The target is a putative carboxymethylenebutenolidase from Synechocystis sp.

Target sequence: MTVDIKTTLVTIPNQNLQIAGYLAEPVAVGQYPVVIVIQEIFGVNSHIRDVTERVAKEGYVAIAPAIYQRQAPGFEEGYTPEGIEAGRKLKDQTSSAEILSDLEATIAYAQTLPNVKPEEVGLIGFCFGGWIVYLGASLPTVKATASFYGAGIPHWAPGTAEPPITYTDKIQGTLYAFFGLEDTSIPMADTEQIEQALTKYQVNHKIFRYPGADHGFFCDQRASYNAEAAADAWQKVKQLFQTELK

Starting antibody Fv, numbered sequentially along each chain: VH: QVQLVQSGAEVKKPGSSVKVSCKASGGTFSNYQINWVRQAPGQGLEWMGGIIPIFGTANYAQKFQGRVTITADKSTSTAYMELSSLRSEDTAVYYCARDKTDFFSGYSGMDVWGQGTTVTVSS VL: QSVLTQPPSASGTPGQRVTISCSGSSSNIGSITVNWYQQLPGTAPKLLIYDNNQRPSGVPDRFSGSKSGTSASLAISGLQSEDEADYYCAAWDESLSGYVFGGGIKLTVL

Here is the predicted structure of the unmutated complex.
């Protein structure tokens, strides 16, 4: 059963930075856990706004912060060659420390909202956002993380930062990772390395690998969409948040 | 280890179209930009456009905008380039080439090239 | 007219060092990595240098690349007769949203 929602453009303060955010929340009076929805390389575009709304319809306060606020305020692109070029450039200009700080600021902002349960925080993210939410799972307030096709988790970070896999020992919540078996940006060995790290540090986790699914299989606005994988993954996301966010 | 194999040579009349195929084998296709580069006799290399199959959208050099169509079929690991309204100046060898890095990393050049397809436009 | 500028030819003798130049702009070489291709007669181009100065597997270390500002160079030390070929510089151009090539340089080994 889905609920009625309302949507708002908000501003998330982080020291001197004003981060644009897309907020979706149930209309009904209540106290709801918060889920932070993290963009791909394309900014908070129509796909990410759709996911934010879908999460809110399941009974959560959902908020999507603009990860590129420092580099390009208002950046939003579709799946054109120009959008891919611009989004890739902005991704390479990010900082792991600034991303973690902006996630903390987003959590703090959400906790000022009257309809948010304190300390009930989930993350969901796609592609670059899958990478970000794995890193963000290391924050102690995060109870549940859904990481979709996050490339480079074992071996890439911007600048001089360590890759997100090196933060695995700090993950206290439950993490579900979702991969397409046809996704050559994320070799099987990378997904195995992630699973081994999660097991080593006794993180409560599940890894879902989808035959026939490629990078971006959850996005129904482009050619990579795989309806069967997306539907199954969404059911797993709902179960994760229902179990871990009270 | 990835190989790109192109369709065979073509002889065409002015005003017609040609469609060249580029089939990938032994490696990955959908996450990489597949480029089309041509070379007229005695001339240099000229980028025509490219496609990243998982996104399904093509990018074209301005010179070819409106005459070239680049597509990909993920199920057969094949990219296509169709050039319409052919002129004698379109006589060239046409190459497909894959970017060295995937779309996430980008712009490191083209490390795998097809063998080339000769297109001759004559009356 | 090519977007990147290369001299039309160069020559050298076996054992010598030859440097091949390439000039671009802030929208390409100034912002994006340079790659170099070798093309032997009747064959497809071969990637020789990527990311300014990196060699793919199988390329001898006598080939080296460098970049300064909006200009790039390919150096060939210990010149061999089999190095006689056409050499192209290339880069992605952000304003054109596509790869751009130099006009190519014919290297003759005397």
């Amino acid at each position: 059963m889905t609920v009625d929602i309302k949507t708002t453009l908000v501003t998330i303060p982080n020291q001197n930075l004003q981060i644009a955010g897309y907020l979706a929340e149930p209309v009904a009076v209540g106290q709801y856990p918060v889920v932070i929805v993290i963009q791909e390389i394309f900014g908070v575009n129509s796909h990410i706004r759709d996911v934010t709304e879908r999460v809110a319809k399941e009974g959560y306060v959902a908020i999507a912060p603009a990860i590129y606020q420092r580099q390009a305020p208002g950046f939003e692109e579709g799946y054109t060659p120009e959008g891919i070029e611009a989004g890739r450039k902005l991704k390479d200009q990010t900082s792991s420390a600034e991303i973690l700080s902006d996630l903390e600021a987003t959590i703090a902002y959400a906790q000022t909202l009257p309809n948010v349960k304190p300390e009930e925080v989930g993350l969901i993210g796609f592609c670059f956002g899958g990478w970000i939410v794995y890193l963000g799972a290391s924050l102690p307030t995060v109870k549940a993380t859904a990481s979709f096709y996050g490339a480079g988790i074992p071996h890439w970070a911007p600048g001089t930062a360590e890759p997100p896999i090196t933060y695995t020992d700090k993950i206290q919540g439950t993490l579900y990772a979702f991969f397409g078996l046809e996704d050559t940006s994320i070799p099987m060995a990378d997904t195995e390395q992630i699973e081994q790290a999660l097991t080593k540090y006794q993180v409560n986790h599940k890894i879902f690998r989808y035959p026939g699914a490629d990078h971006g299989f959850f996005c129904d606005q482009r050619a990579s969409y795989n309806a069967e994988a997306a539907a199954d993954a969404w059911q797993k996301v709902k179960q994760l948040f229902q179990t871990e966010l009270k | 280890q990835v190989q790109l194999v192109q369709s065979g040579a073509e002889v065409k009349k002015p005003g017609s179209s040609v469609k060249v195929s580029c089939k990938a084998s032994g490696g990955t296709f959908s996450n990489y930009q597949i480029n089309w580069v041509r070379q007229a006799p005695g001339q240099g290399l000229e980028w025509m456009g490219g496609i990243i199959p998982i996104f399904g959208t093509a990018n074209y050099a301005q010179k070819f905008q409106g005459r070239v169509t680049i597509t990909a079929d993920k199920s057969t690991s094949t990219a296509y380039m169709e050039l319409s309204s052919l002129r004698s100046e379109d006589t060239a060898v046409y190459y497909c080439a894959r970017d060295k890095t995937d779309f996430f990393s980008g712009y490191s050049g083209m490390d795998v090239w097809g063998q080339g397809t000769t297109v001759t436009v004559s009356s | 007219q090519s977007v990147l500028t290369q001299p039309p030819s160069a020559s050298g003798t076996p054992g010598q060092r030859v440097t091949i130049s390439c000039s671009g702009s802030s929208s390409n070489i100034g912002s994006i990595t340079v790659n170099w291709y070798q093309q032997l007669p009747g064959t497809a181009p071969k990637l020789l240098i990527y990311d300014n100065n990196q060699r793919p597997s199988g390329v001898p270390d006598r080939f080296s690349g460098s970049k300064s500002g909006t200009s790039a160079s390919l150096a060939i030390s210990g010149l061999q007769s089999e190095d006689e070929a056409d050499y192209y510089c290339a880069a992605w151009d952000e304003s054109l949203s596509g790869y751009v090539f130099g006009g190519g340089i014919k290297l003759t080994v005397l």

All structures and binding effects here are computed rather than measured, and may be mistaken.

## Design 1: heavy-chain Q33S + I54Y

In the starting design, the initial running best, heavy-chain Gln33 has no steady target contact, while Ile54 rests on target His215 and forms a backbone-to-backbone hydrogen bond with target Ser224. Against this reference, Q33S + I54Y is predicted to bind far worse. No reliable binding pose emerges, and the loss cannot be assigned to either mutation alone.

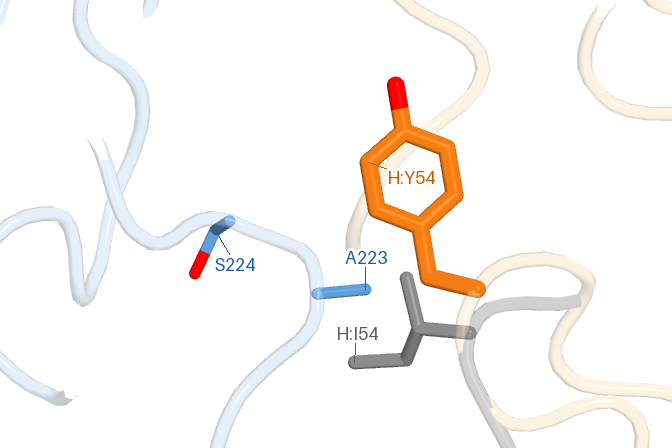
Heavy-chain I54Y near target Ala223 and Ser224, with the old binder superimposed on the new pose, the old side chain gray, the new one orange and target residues blue. Dashes in these pictures mark polar contacts in a single prediction; the text counts only contacts that most of the models share.

## Design 2: heavy-chain Q33V + Y107Q

This pair changes heavy-chain Gln33 together with Tyr107, which lies against target Glu85 and Arg88 and hydrogen-bonds to the latter. The predicted affinity comes out far behind that of the running best, and the binder's placement is uncertain. Glutamine may be a poor substitute for a broad ring lying across long charged side chains, although Q33V could also be responsible.

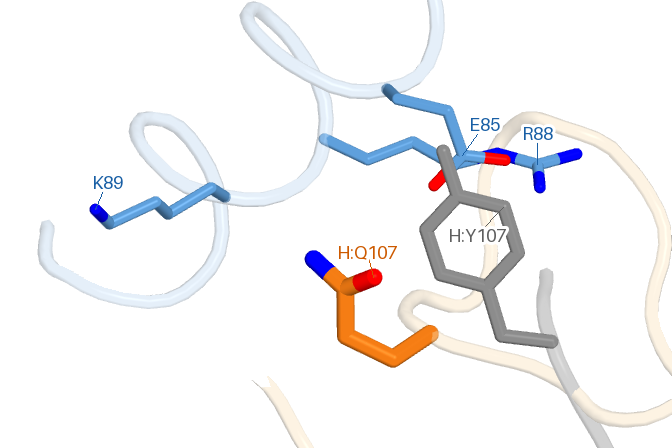
Heavy-chain Y107Q with target Glu85, Arg88 and Lys89.

## Design 3: heavy-chain F103W

F103W enlarges heavy-chain Phe103, which contacts target His215 and hydrogen-bonds through its backbone to target Arg88. Computed affinity falls sharply relative to the running best. There is no dependable pose to inspect, but since both residues are aromatic, the size or shape of the indole is a plausible cause.

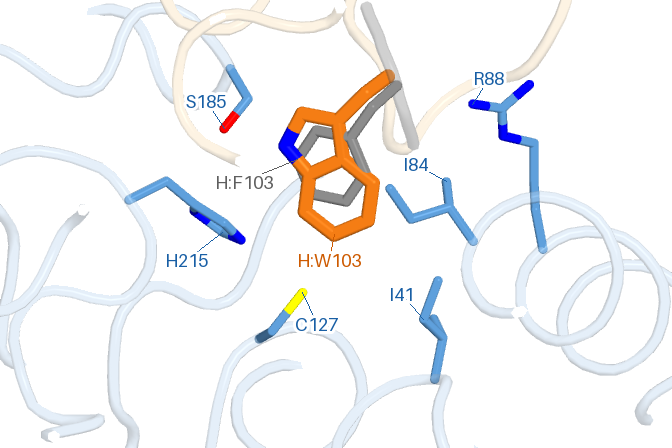
Heavy-chain F103W among target Ile41, Ile84, Arg88, Cys127, Ser185 and His215.

## Design 4: heavy-chain N59I

N59I replaces the amide of heavy-chain Asn59, which sits against target Pro81, with a branched hydrocarbon. With this mutation, the binder is expected to grip the target much less well than the running best. Its contacts cannot be assigned with confidence. The position may need a polar group, even though its partner is a nonpolar proline.

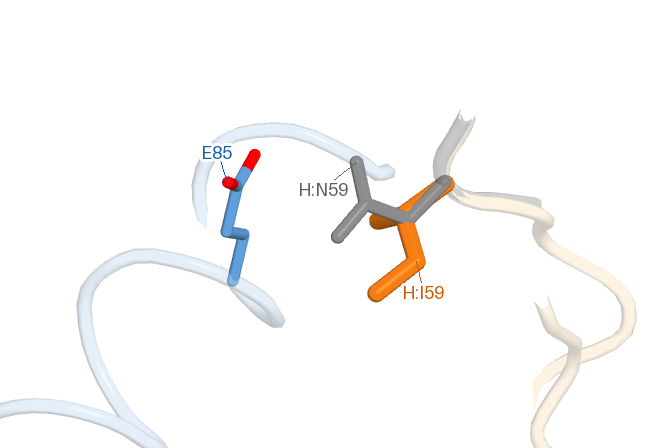
Heavy-chain N59I and target Glu85, with the old binder overlaid on the new pose.

## Design 5: heavy-chain I54R

I54R puts a long cationic side chain where heavy-chain Ile54 meets target His215 and the Ser224 backbone. Compared with the running best, predicted binding is far worse, and the model settles on no trustworthy arrangement. A compact hydrophobic residue may be what lets this loop approach closely enough to pair backbones, a reading compatible with design 1.

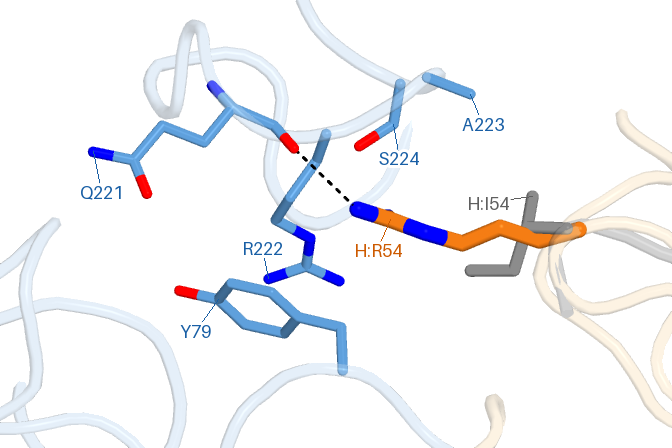
Heavy-chain I54R near target Tyr79, Gln221, Arg222, Ala223 and Ser224, with the old binder overlaid on the new pose.

## Design 6: heavy-chain Q33Y + light-chain E94D

Q33Y places a ring at heavy-chain Gln33, which lacks a steady partner. E94D shortens light-chain Glu94, which forms a salt bridge with target Lys89 but lies near the like charge of target Glu85. The predicted affinity comes out ahead, and this design becomes the running best, carrying both mutations forward.

Heavy-chain Tyr33 now packs against target Pro81, while light-chain Asp94 keeps the salt bridge and the acidic neighbour. Elsewhere, heavy-chain Asn59 gains a hydrogen bond to target Glu82, and the heavy-chain Ile54 backbone gains one to target Ser224. Heavy-chain Thr57 trades its bond to the target Tyr79 backbone for contact with Thr80, while heavy-chain Asn31 and Phe104 lose target Asp183 and Phe128, respectively. Aromatic rings pair well with proline, making Tyr33 an appealing explanation, but neither mutation is tested alone.

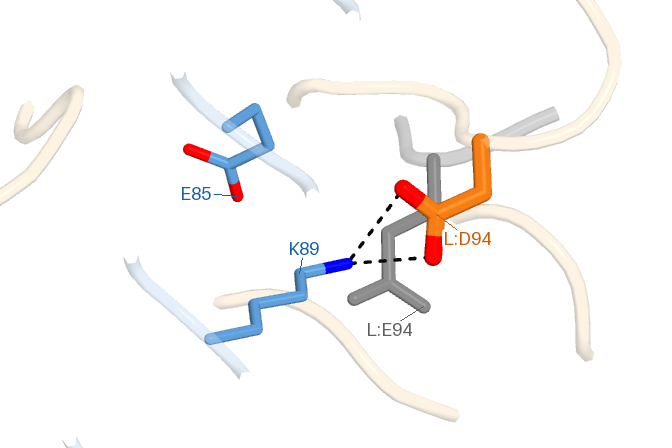
Light-chain E94D with target Glu85 and Lys89.

## Design 7: heavy-chain G106E + light-chain D94E

G106E adds an acidic side chain at heavy-chain Gly106, which only grazes target Arg88, and D94E lengthens the light-chain partner of target Lys89 again. Modelled affinity drops steeply from the running best, with no credible pose. Glutamate might complement the arginine in charge, yet the loop may need the small size or flexibility of glycine. The reversion's share in the loss is unknown.

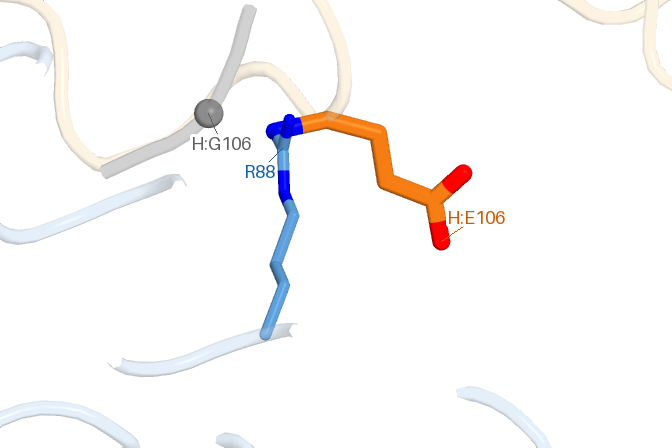
Heavy-chain G106E and target Arg88, with the old binder overlaid on the new pose.

## Design 8: heavy-chain T28N + light-chain D94E

The same light-chain reversion, beside target Glu85 and Lys89, accompanies a change to heavy-chain Thr28, which leans on target Thr184. With T28N + D94E, the binder is predicted to hold the target far more weakly than the running best. The bound geometry is unresolved. That designs 7 and 8 share D94E casts suspicion on the longer acid, but losing the threonine contact could matter as much.

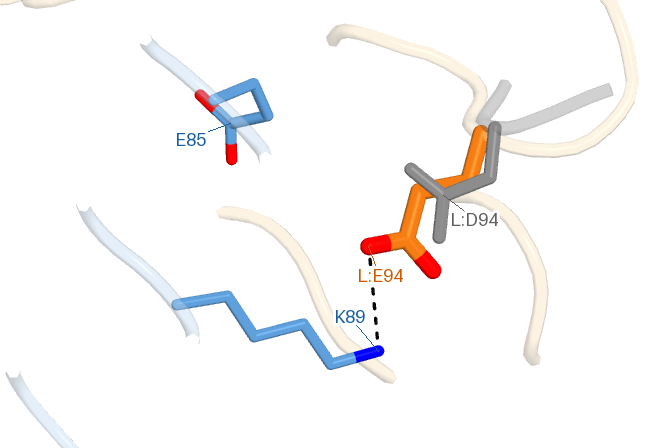
Light-chain D94E with target Glu85 and Lys89.

## Design 9: heavy-chain A58R

A58R introduces a large charged residue at heavy-chain Ala58, which makes only glancing contact with target Pro81. Against the running best, the variant is computed to bind far worse. It has no reliable pose, and the marginal original contact does not explain so large a loss.

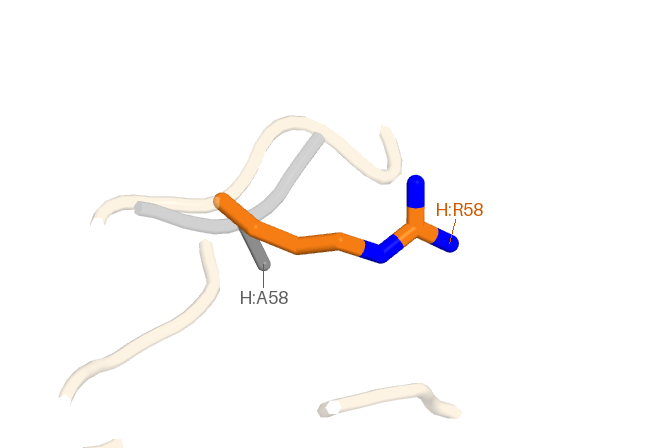
Heavy-chain A58R, with the old binder overlaid on the new pose and no target residue close enough to draw.

## Design 10: light-chain I32D

I32D places a carboxylate at light-chain Ile32, a hydrophobic residue that just brushes target Lys89. The predicted affinity comes out far ahead, and I32D joins the running best. Light-chain Asp32 forms a salt bridge with that lysine, alongside light-chain Asp94. It also lies near target Glu85, whereas Asp94 no longer does. Better charge pairing around the lysine probably outweighs the remaining repulsion.

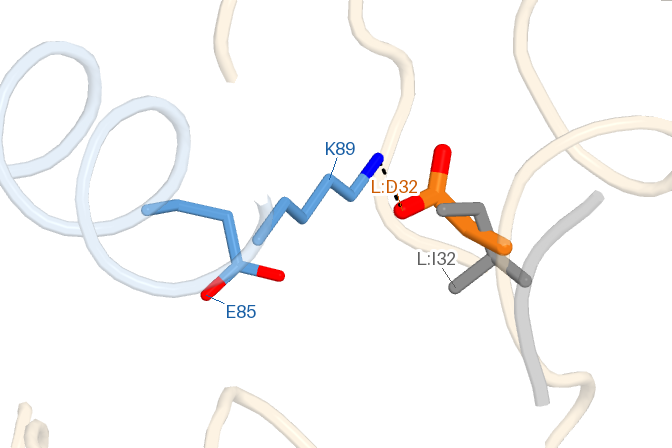
Light-chain I32D with target Glu85 and Lys89.

## Design 11: heavy-chain F104Y

F104Y adds a hydroxyl to heavy-chain Phe104, which nestles against target Lys91, Cys127 and Ala151 and hydrogen-bonds to that lysine through its own backbone. Computed affinity increases relative to the running best, and the mutation is kept.

Heavy-chain Tyr104 retains these contacts and reaches target Ile41 and Phe128, as phenylalanine does in the starting design. The additional bond from heavy-chain Ile54 to target Ser224 disappears, though their backbone pairing remains. No hydrogen bond to the target is evident for the hydroxyl, so a snugger fit is the likelier benefit.

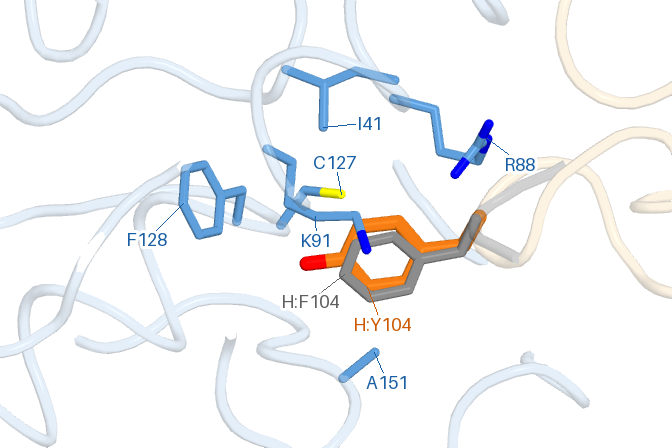
Heavy-chain F104Y among target Ile41, Arg88, Lys91, Cys127, Phe128 and Ala151.

## Design 12: heavy-chain G106Y

G106Y puts a bulky ring at heavy-chain Gly106, now in faint contact with target Glu85 and Arg88. With it, the binder's predicted grip is far weaker than that of the running best.

Heavy-chain Tyr106 does lie against target Arg88, but contacts shift across CDR-H2. Heavy-chain Ile52 loses target Ile84, and heavy-chain Asn59 loses its bond to target Glu82. Heavy-chain Thr57 moves from target Thr80 to Tyr79, and heavy-chain Ile54 gains packing with target Ser224. The local gain seems to cost the binder its wider fit, consistent with the need for glycine suggested by design 7.

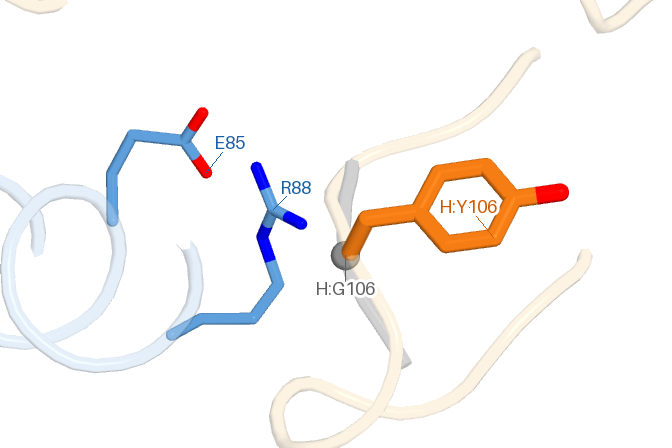
Heavy-chain G106Y with target Glu85 and Arg88.

## Design 13: heavy-chain I54Y + F103S

I54Y + F103S enlarges heavy-chain Ile54, now against target Asp214 and paired with the Ser224 backbone, and removes the heavy-chain Phe103 ring from among target Ile41, Ile84 and His215. Compared with the running best, binding is predicted to be far worse, and no convincing complex results. Serine probably leaves a largely nonpolar space unfilled, while tyrosine may crowd its loop, but these effects cannot be separated.

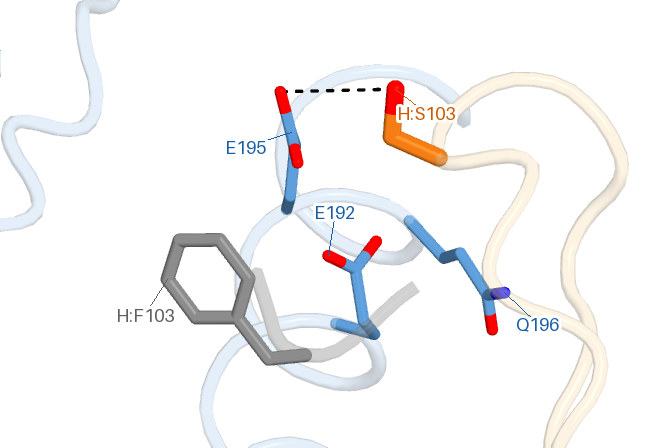
Heavy-chain F103S near target Glu192, Glu195 and Gln196, with the old binder overlaid on the new pose.

## Design 14: heavy-chain D102S

D102S shortens and neutralizes heavy-chain Asp102, a hydrogen-bond partner of target Ser185. The predicted affinity comes out behind that of the running best. Heavy-chain Ser102 scarcely reaches that partner, and a new bond from the light-chain Ser31 backbone to target Lys89 apparently does not make up for the one lost.

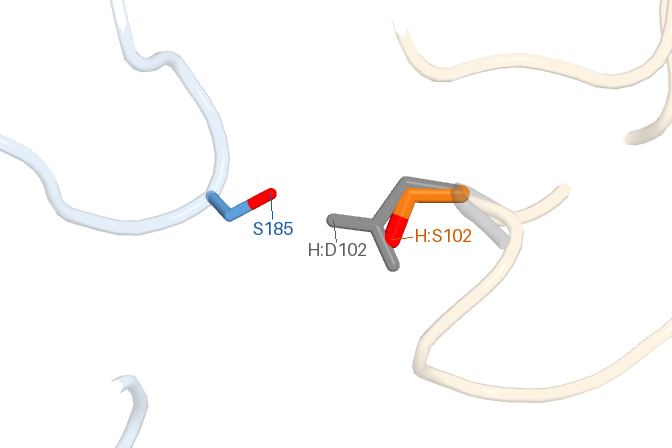
Heavy-chain D102S with target Ser185.

## The resulting binder and the target's preferences

Design 11 ranks highest overall, combining heavy-chain Q33Y + F104Y with light-chain I32D + E94D. It is predicted to bind far better than the starting design, and its interface is modelled with confidence.

Final sequence: VH: QVQLVQSGAEVKKPGSSVKVSCKASGGTFSNYYINWVRQAPGQGLEWMGGIIPIFGTANYAQKFQGRVTITADKSTSTAYMELSSLRSEDTAVYYCARDKTDFYSGYSGMDVWGQGTTVTVSS VL: QSVLTQPPSASGTPGQRVTISCSGSSSNIGSDTVNWYQQLPGTAPKLLIYDNNQRPSGVPDRFSGSKSGTSASLAISGLQSEDEADYYCAAWDDSLSGYVFGGGIKLTVL

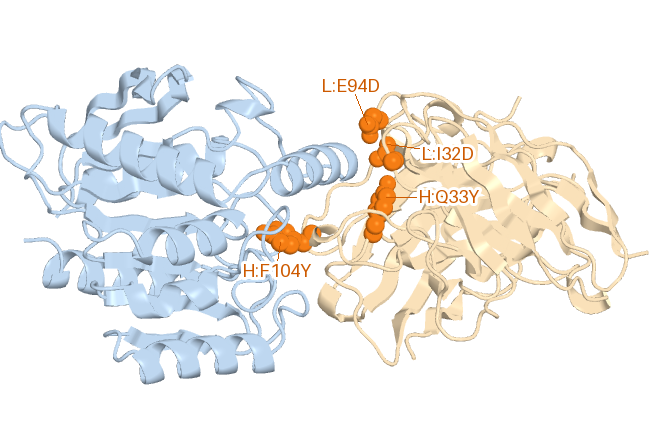
The whole final complex, with the target pale blue, the binder pale orange and the side chains that differ from the start as orange spheres.

The predictions favor an aromatic heavy-chain core: Phe103 against target Ile41, Ile84 and His215, and tyrosine at 104 against target Lys91, Cys127, Phe128 and Ala151. Heavy-chain Tyr33 and Tyr107 cover target Pro81, and heavy-chain Phe55 meets target Phe42, Tyr79, Ile84 and Arg222, although their individual contributions are untested. Around this core, the favored polar residues are heavy-chain Asp102 facing target Ser185, heavy-chain Asn59 facing target Glu82, and light-chain aspartates facing target Lys89, with clearer evidence at light-chain position 32 than at 94.

The predictions also favor keeping heavy-chain Ile54, Ala58 and Gly106 compact and uncharged. They argue against a larger ring at heavy-chain position 103, against removing the hydrogen-bonding groups of heavy-chain Asn59 and Asp102, and against adding bulk merely because a small residue makes little contact.